# Side-chain replacements in a nanobody against Bacillota thioredoxin

The target is thioredoxin from Bacillota: MREITDKEFYELSKTDSVKLFDFWAPWCGPCKMLAPVLEEVSNELTNIEFYKLNVDENQEAASEYGVMSIPTLLIMKNGEVLAEKSGYLPKEALKEFLSKY

The starting nanobody, numbered sequentially rather than by an antibody scheme, is: QVQLVESGGGSVQAGGSLRLSCAASGSTFIFASMGWYRQAPGKQRELVAAISIDGSTDYADFVKGRFTISRDNAKNTVYLQMNSLKPEDTAVYYCKAVEGRGGDSYRLILYWGQGTQVTVSS

The two are predicted to dock like this:
């Protein structure tokens, strides 16, 4: 999954494809557990673009979109938030969550 | 009330070493993460190093093996050993601690110290 900056987040979130943004940090145990799950799902759901944003290095997007806990998955299209999911979840739950996009 | 107090800053010549300490008081819990950020004049605050409760570390690319972060959970204290210092390391170094609670997610509850000046002269 591609690691991006705040600037790239603002550019990508405005495009017309469905995008998932993973807000994470290296010290976050649940984030590390979710990472391989996201990688597997990203290879299976090719209609969704998957990105990750390290909140220690990139604080603007997290603040603006009210990310108060990590991991947080933000689903966006055309500058709009389609959904937000906080916390670790296993592969099948993640695929079910994303099935409507 | 949680307070973070940095110490160990000062002036040193290029190639020298400093050891920063940051002690937390007023906490009855062990932080999920502790770490160091720095801010030079006219620049944004940037991550230097972080260490999780389990001992896992993360270093900024510019560290390049020169700094070592460690923590003593019994004392709620984080350390930064800075070796081979360069003039571009001159900044105010801030201690950060993240409360974070276990489970499926960590809450981003952040505490900051007041900072300690590090000056590296050529």
């Amino acid at each position: 999954m591609r690691e991006i900056t705040d600037k790239e987040f603002y550019e990508l979130s405005k495009t017309d494809s469905v995008k998932l943004f993973d807000f994470w940090a290296p010290w976050c145990g649940p984030c590390k557990m979710l990472a391989p799950v996201l990688e597997e799902v990203s290879n299976e759901l090719t209609n969704i673009e998957f990105y990750k944003l390290n909140v220690d290095e990139n604080q603007e997007a997290a603040s603006e979109y009210g990310v108060m806990s990590i991991p947080t998955l933000l689903i966006m299209k055309n500058g709009e938030v389609l959904a937000e999911k906080s916390g670790y979840l296993p592969k099948e739950a993640l695929k079910e969550f994303l099935s409507k996009y | 009330q949680v307070q973070l107090v940095e110490s160990g800053g000062g002036s040193v010549q290029a190639g020298g070493s400093l050891r920063l300490s940051c002690a937390a008081s007023g906490s009855t819990f062990i932080f999920a993460s502790m770490g160091w950020y720095r801010q030079a004049p006219g620049k944004q605050r940037e991550l230097v190093a972080a260490i999780s409760i389990d001992g896992s570390t993360d270093y900024a690319d510019f560290v390049k093996g020169r700094f070592t972060i460690s923590r003593d959970n019994a004392k709620n204290t984080v350390y930064l050993q800075m070796n081979s210092l360069k003039p571009e390391d001159t900044a105010v170094y801030y201690c950060k601690a993240v409360e974070g609670r276990g489970g499926d997610s960590y809450r981003l509850i952040l505490y900051w110290g007041q900072g300690t000046q590090v000056t590296v002269s050529s």

All structures and binding outcomes described here come from computation, not from measurement.

## CDR1 and the loops around target Trp27

The first design puts tryptophan in place of Ala32 in the binder's CDR1, and predicted affinity falls. The alanine only grazes target Trp27, and with tryptophan the complex cannot be modelled reliably. The position may have too little room for an indole ring. The starting nanobody remains the parent sequence.

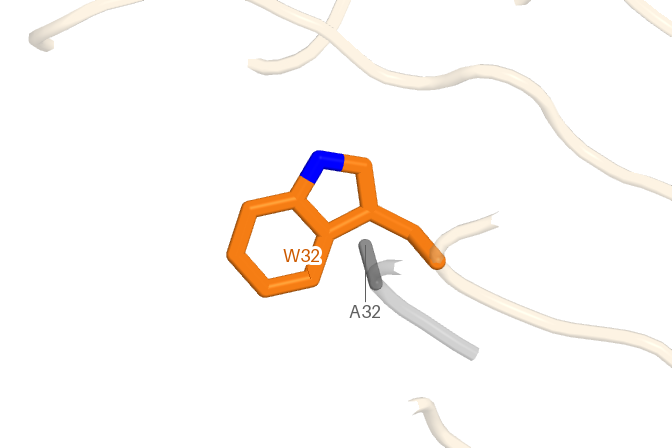
Tryptophan in place of binder Ala32, with the old side chain gray and the new one orange; target residues, blue in these close-ups, are too distant to appear here. These views use one predicted model apiece and draw its polar contacts as dashes; the text counts only contacts that most of the models share.

With proline in place of Ser33 in CDR1 and threonine in place of Ser52 in CDR2, predicted affinity also falls. Both serines lie against target Trp27 in the parent sequence, whereas the variant has no dependable binding pose. This design alone cannot apportion the loss, and neither replacement is kept.

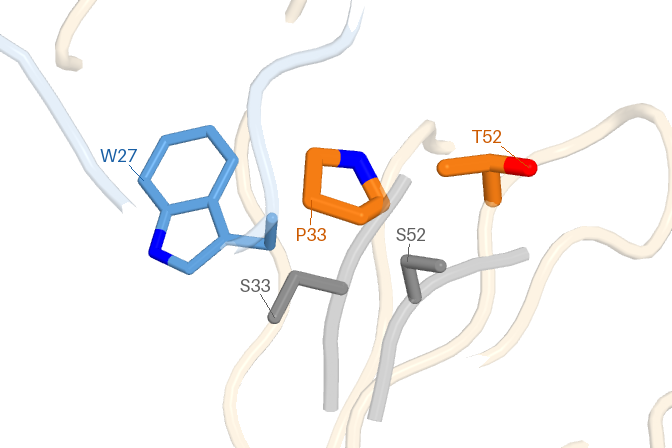
Proline and threonine in place of binder Ser33 and Ser52, beside target Trp27.

Proline in place of Ser33, on its own, lowers predicted affinity too, so the threonine is not needed for a loss. No convincing arrangement succeeds the serine's contact with target Trp27. Proline removes a hydroxyl and a backbone NH while constraining the chain, any of which could disturb a fit that suits serine.

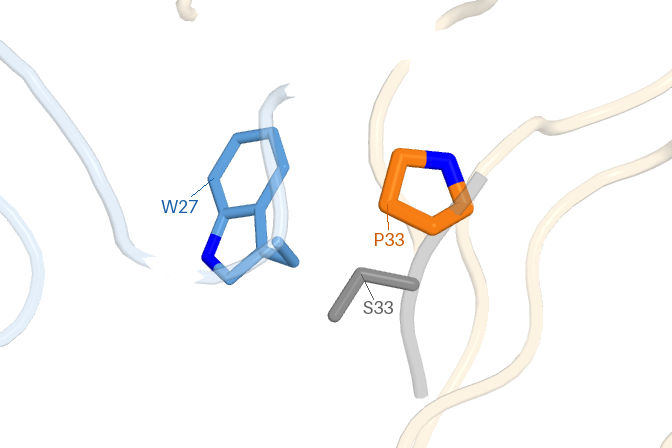
Proline in place of binder Ser33, beside target Trp27.

Predicted affinity falls with alanine in place of Gly100 in CDR3. The glycine has no lasting contact with the target and the variant's placement is uncertain, so contacts do not explain the result. The loop may need a backbone conformation that glycine adopts more easily.

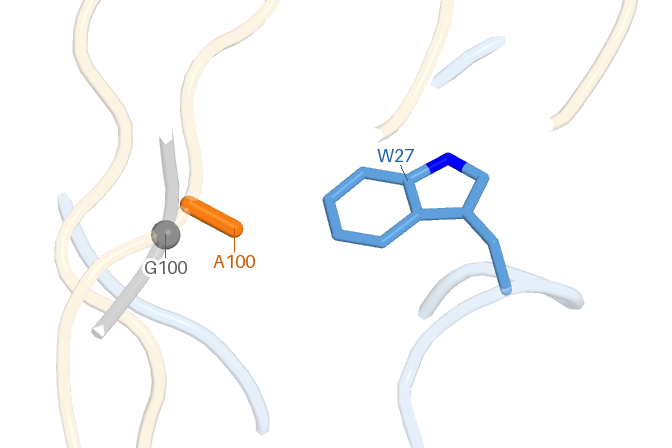
Alanine in place of binder Gly100, with target Trp27.

Leucine in place of Ala32 likewise brings a fall in predicted affinity. The alanine's light touch on target Trp27 gives way to a poorly defined complex. An aliphatic and an aromatic replacement both lose here, which suggests that added bulk is the difficulty.

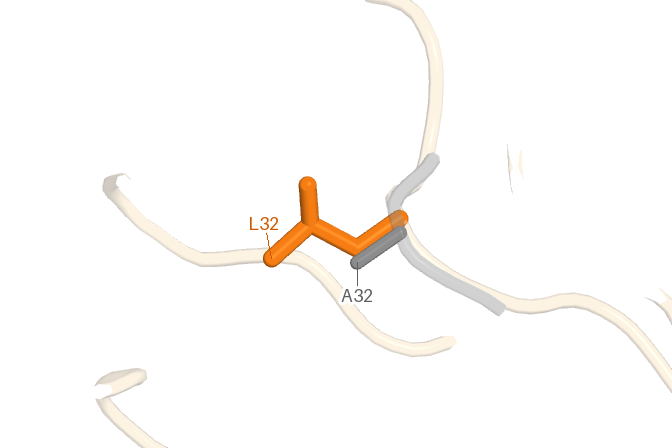
Leucine in place of binder Ala32, with no target residue near enough to draw.

## CDR3 along the target's loops

The next design, still built on the starting sequence, combines alanine in place of Gly100 with methionine in place of Ser105, and predicted affinity falls. Binder Ser105 brushes target Pro30, Ser69, Ile70, Pro71 and Gly87, but the methionine's contacts cannot be assigned with confidence. Because the alanine is unfavorable by itself, the result says little about methionine.

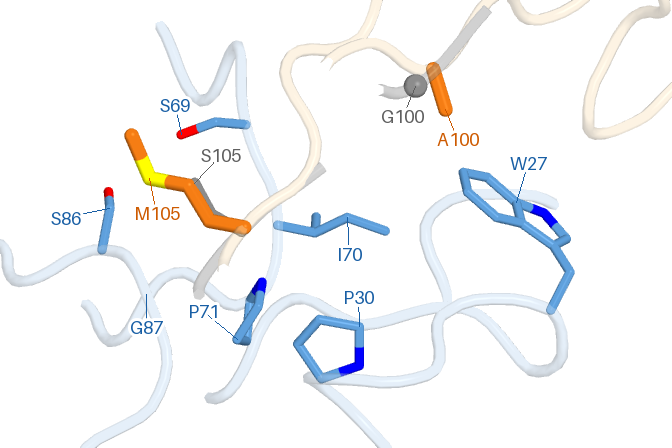
Methionine and alanine in place of binder Ser105 and Gly100, with target residues including Trp27, Ser69, Ser86 and Gly87.

When arginine in place of Tyr106 is paired with glycine in place of Arg107, predicted affinity falls. Binder Tyr106 rests on target Trp27, Cys28 and Pro30 and forms a backbone hydrogen bond with the backbone of target Ile70, while binder Arg107 only skims target Met68 and Ser69. The variant finds no credible pose. Losing an aromatic ring from a largely nonpolar patch is a plausible cause, although the glycine could also loosen the loop.

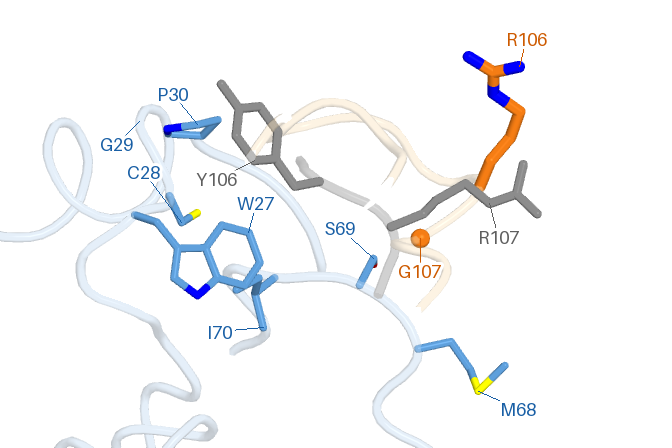
Arginine and glycine in place of binder Tyr106 and Arg107, overlaid on the parent pose near target Trp27 to Pro30 and Met68 to Ile70.

Tyrosine in place of Leu108 lowers predicted affinity. The leucine sits against target Trp27, Met68, Ser69 and Ile70, with a hydrogen bond between its main chain and that of Met68. No trustworthy complex emerges with tyrosine, whose flat, polar-tipped ring may fit this surface less well than a branched aliphatic group.

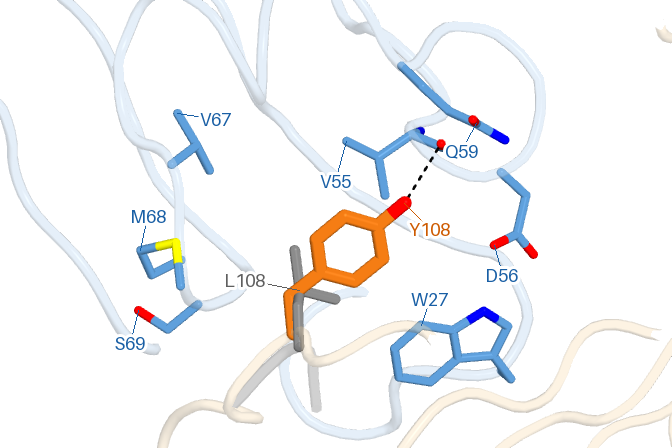
Tyrosine in place of binder Leu108, with target residues including Trp27, Val67, Met68 and Ser69.

With valine in place of Asp104, predicted affinity again falls. The aspartate contacts target Gly87 and Tyr88 and pairs with Tyr88 through a main-chain hydrogen bond; where the valine would sit is unresolved. Valine has the same backbone groups, so its branching or lack of charge may instead alter how the loop presents them.

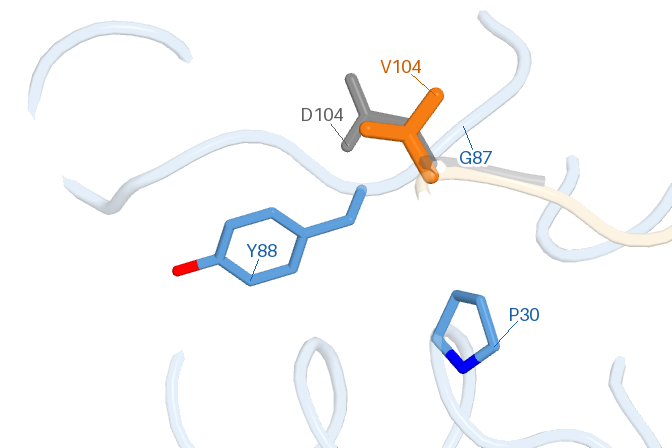
Valine in place of binder Asp104, with target Pro30, Gly87 and Tyr88.

Glycine in place of Leu108 also reduces predicted affinity. It deletes the side chain that lies between target Trp27 and the Met68 to Ile70 segment, and the binding mode becomes uncertain. Taken with the tyrosine result, this suggests that the site needs filling by something of leucine's size and shape. None of these CDR3 designs displaces the parent sequence.

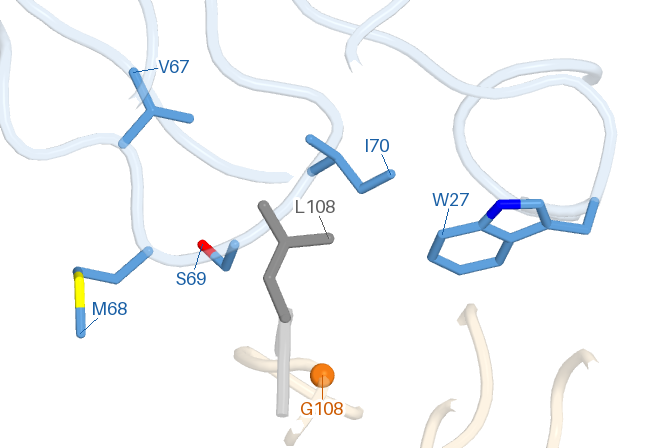
Glycine in place of binder Leu108, overlaid on the parent pose with target Trp27 and Val67 to Ile70.

## The surface at target Trp27 and Lys32

Isoleucine in place of Thr28 comes together with glycine in place of Ser33, both in CDR1, and predicted affinity falls. Binder Thr28 makes no consistent target contact, Ser33 meets target Trp27, and the variant cannot be placed securely. Removing the serine side chain is the more direct explanation, but the two effects are not separated.

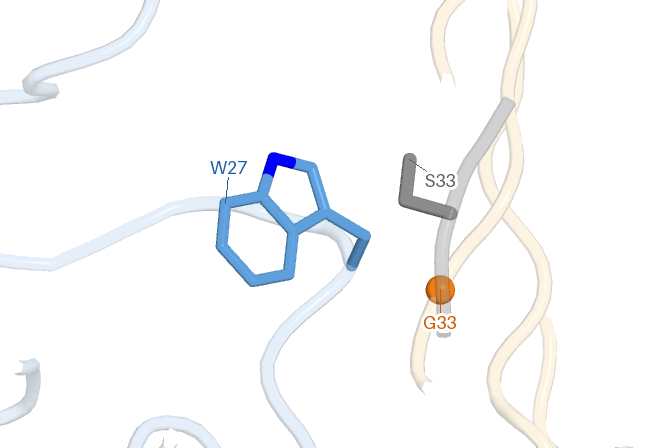
Glycine in place of binder Ser33, beside target Trp27.

A design with alanine in place of Ser52 and phenylalanine in place of Leu108 shows a fall in predicted affinity. Both original residues touch target Trp27, the leucine also lines target Met68 to Ile70, and neither new residue has dependable contacts. The result agrees with a preference for leucine over aromatic rings, although the lost serine hydroxyl may contribute.

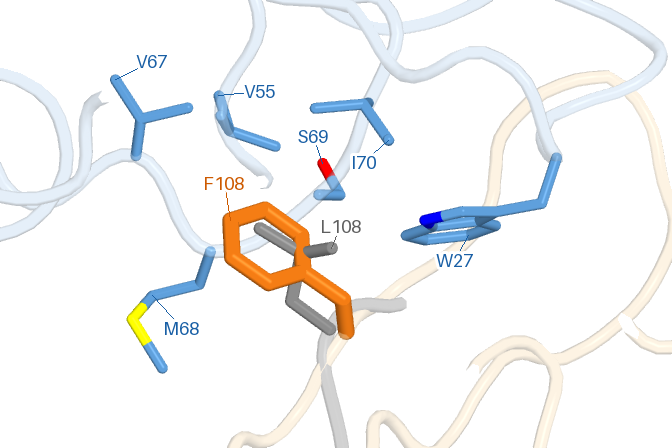
Phenylalanine in place of binder Leu108, with target Trp27, Val55 and Val67 to Ile70.

With aspartate in place of Ser56 in CDR2, predicted affinity rises sharply. The serine scarcely reaches target Lys32, whereas the aspartate forms a salt bridge with it. Pairing a carboxylate with the lysine's positive charge probably accounts for the gain, and it requires no change to the binder residues around target Trp27. This design becomes the parent sequence.

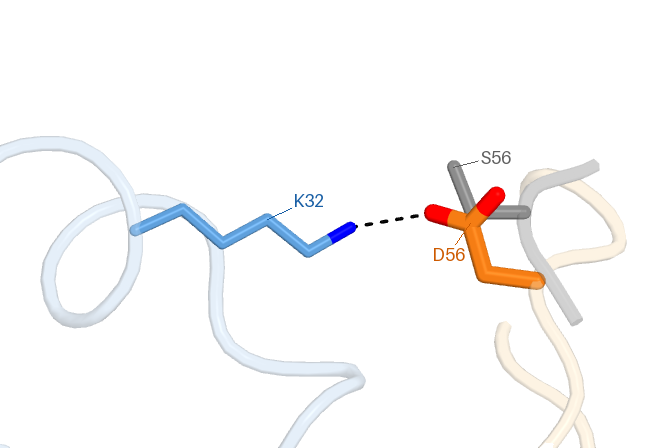
Aspartate in place of binder Ser56, with target Lys32.

On this background, tyrosine in place of Ser33 makes predicted affinity fall steeply. The serine fits against target Trp27, but the tyrosine variant yields no well-defined complex. Aromatic rings can stack on tryptophan, yet there may be no space to do so from this position.

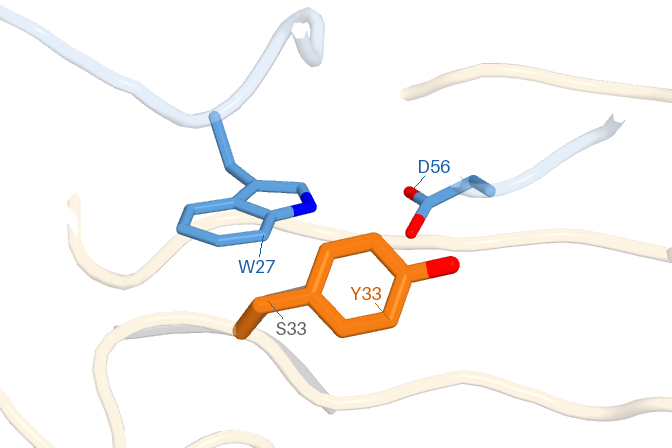
Tyrosine in place of binder Ser33, overlaid on the parent pose with target Trp27 and Asp56.

Isoleucine in place of Ser33 also causes a large fall in predicted affinity. Again, no reliable pose shows what becomes of the contact with target Trp27. Every design with proline, glycine, tyrosine or isoleucine here loses, which points to a need for serine's small size and perhaps its hydroxyl. The serine is retained.

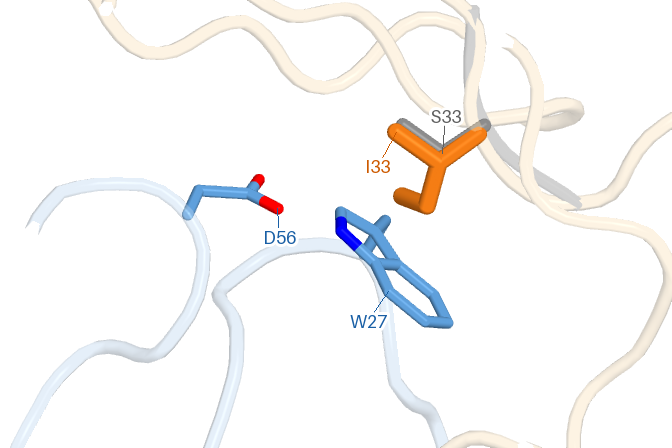
Isoleucine in place of binder Ser33, overlaid on the parent pose with target Trp27 and Asp56.

## CDR3 beside target Ser69, Ser86 and Val55

Methionine in place of Ser105, together with tyrosine in place of Leu110, raises predicted affinity above that of the parent sequence. Where the serine makes only glancing contacts, the methionine settles against target Ser69, Ser86 and Gly87. Binder Leu110 has no persistent partner, and the tyrosine just reaches target Val55. The contacts suggest that the long, flexible methionine contributes more, but neither replacement is tested alone. Its earlier loss alongside alanine at position 100 may reflect that alanine. Both new replacements are carried forward.

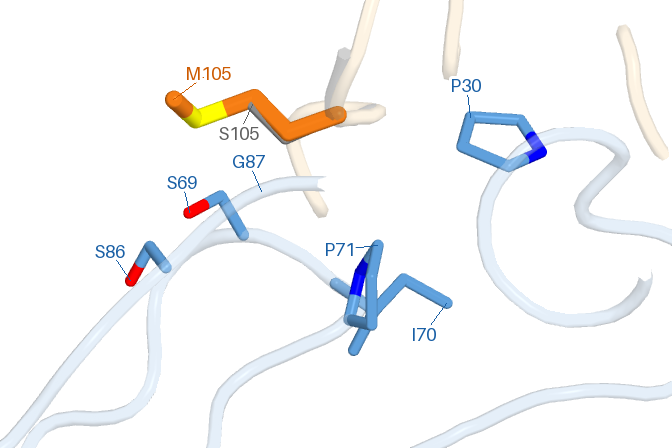
Methionine in place of binder Ser105, with target Pro30, Ser69 to Pro71, Ser86 and Gly87.

## The interface as a whole

The best design overall carries aspartate in place of Ser56, methionine in place of Ser105 and tyrosine in place of Leu110. Its predicted affinity is far above that of the starting nanobody, and its interface is modelled with moderate confidence.

Its sequence is: QVQLVESGGGSVQAGGSLRLSCAASGSTFIFASMGWYRQAPGKQRELVAAISIDGDTDYADFVKGRFTISRDNAKNTVYLQMNSLKPEDTAVYYCKAVEGRGGDMYRLIYYWGQGTQVTVSS

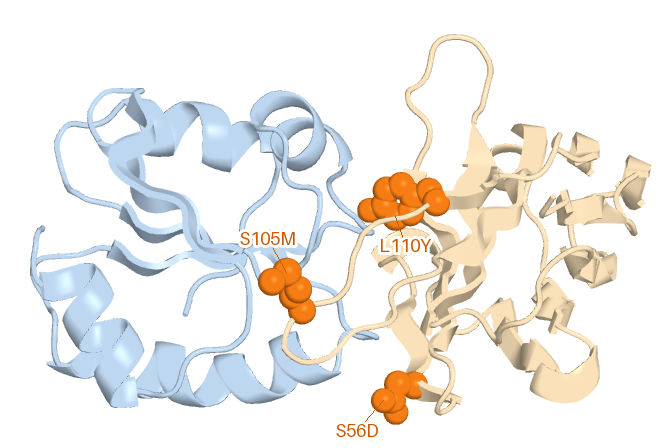
The final complex, with the target pale blue, the binder pale orange and the side chains that differ from the start as orange spheres.

The predictions favor a binder that surrounds target Trp27 with small side chains at Ala32, Ser33 and Ser52 and larger, mostly nonpolar ones at Val98, Tyr106 and Leu108. In CDR3, Asp104, Tyr106 and Leu108 make main-chain hydrogen bonds with target Tyr88, Ile70 and Met68, respectively. Polar contacts complete the modelled interface: binder Lys96 forms a salt bridge with target Asp56, and framework Tyr37 and Gln44 hydrogen-bond to the target's Asp56 backbone and Glu60. No design tests these polar residues or Val98.

The predicted gains come at positions that initially make little or no contact. They favor an acidic side chain at binder position 56, facing target Lys32, and methionine at 105 in combination with tyrosine at 110. The predictions argue against adding bulk at binder position 32, replacing Ser33, Gly100 or Asp104, and exchanging Leu108 for glycine or an aromatic residue. On the weaker evidence of a paired replacement, they also favor keeping the aromatic ring at 106.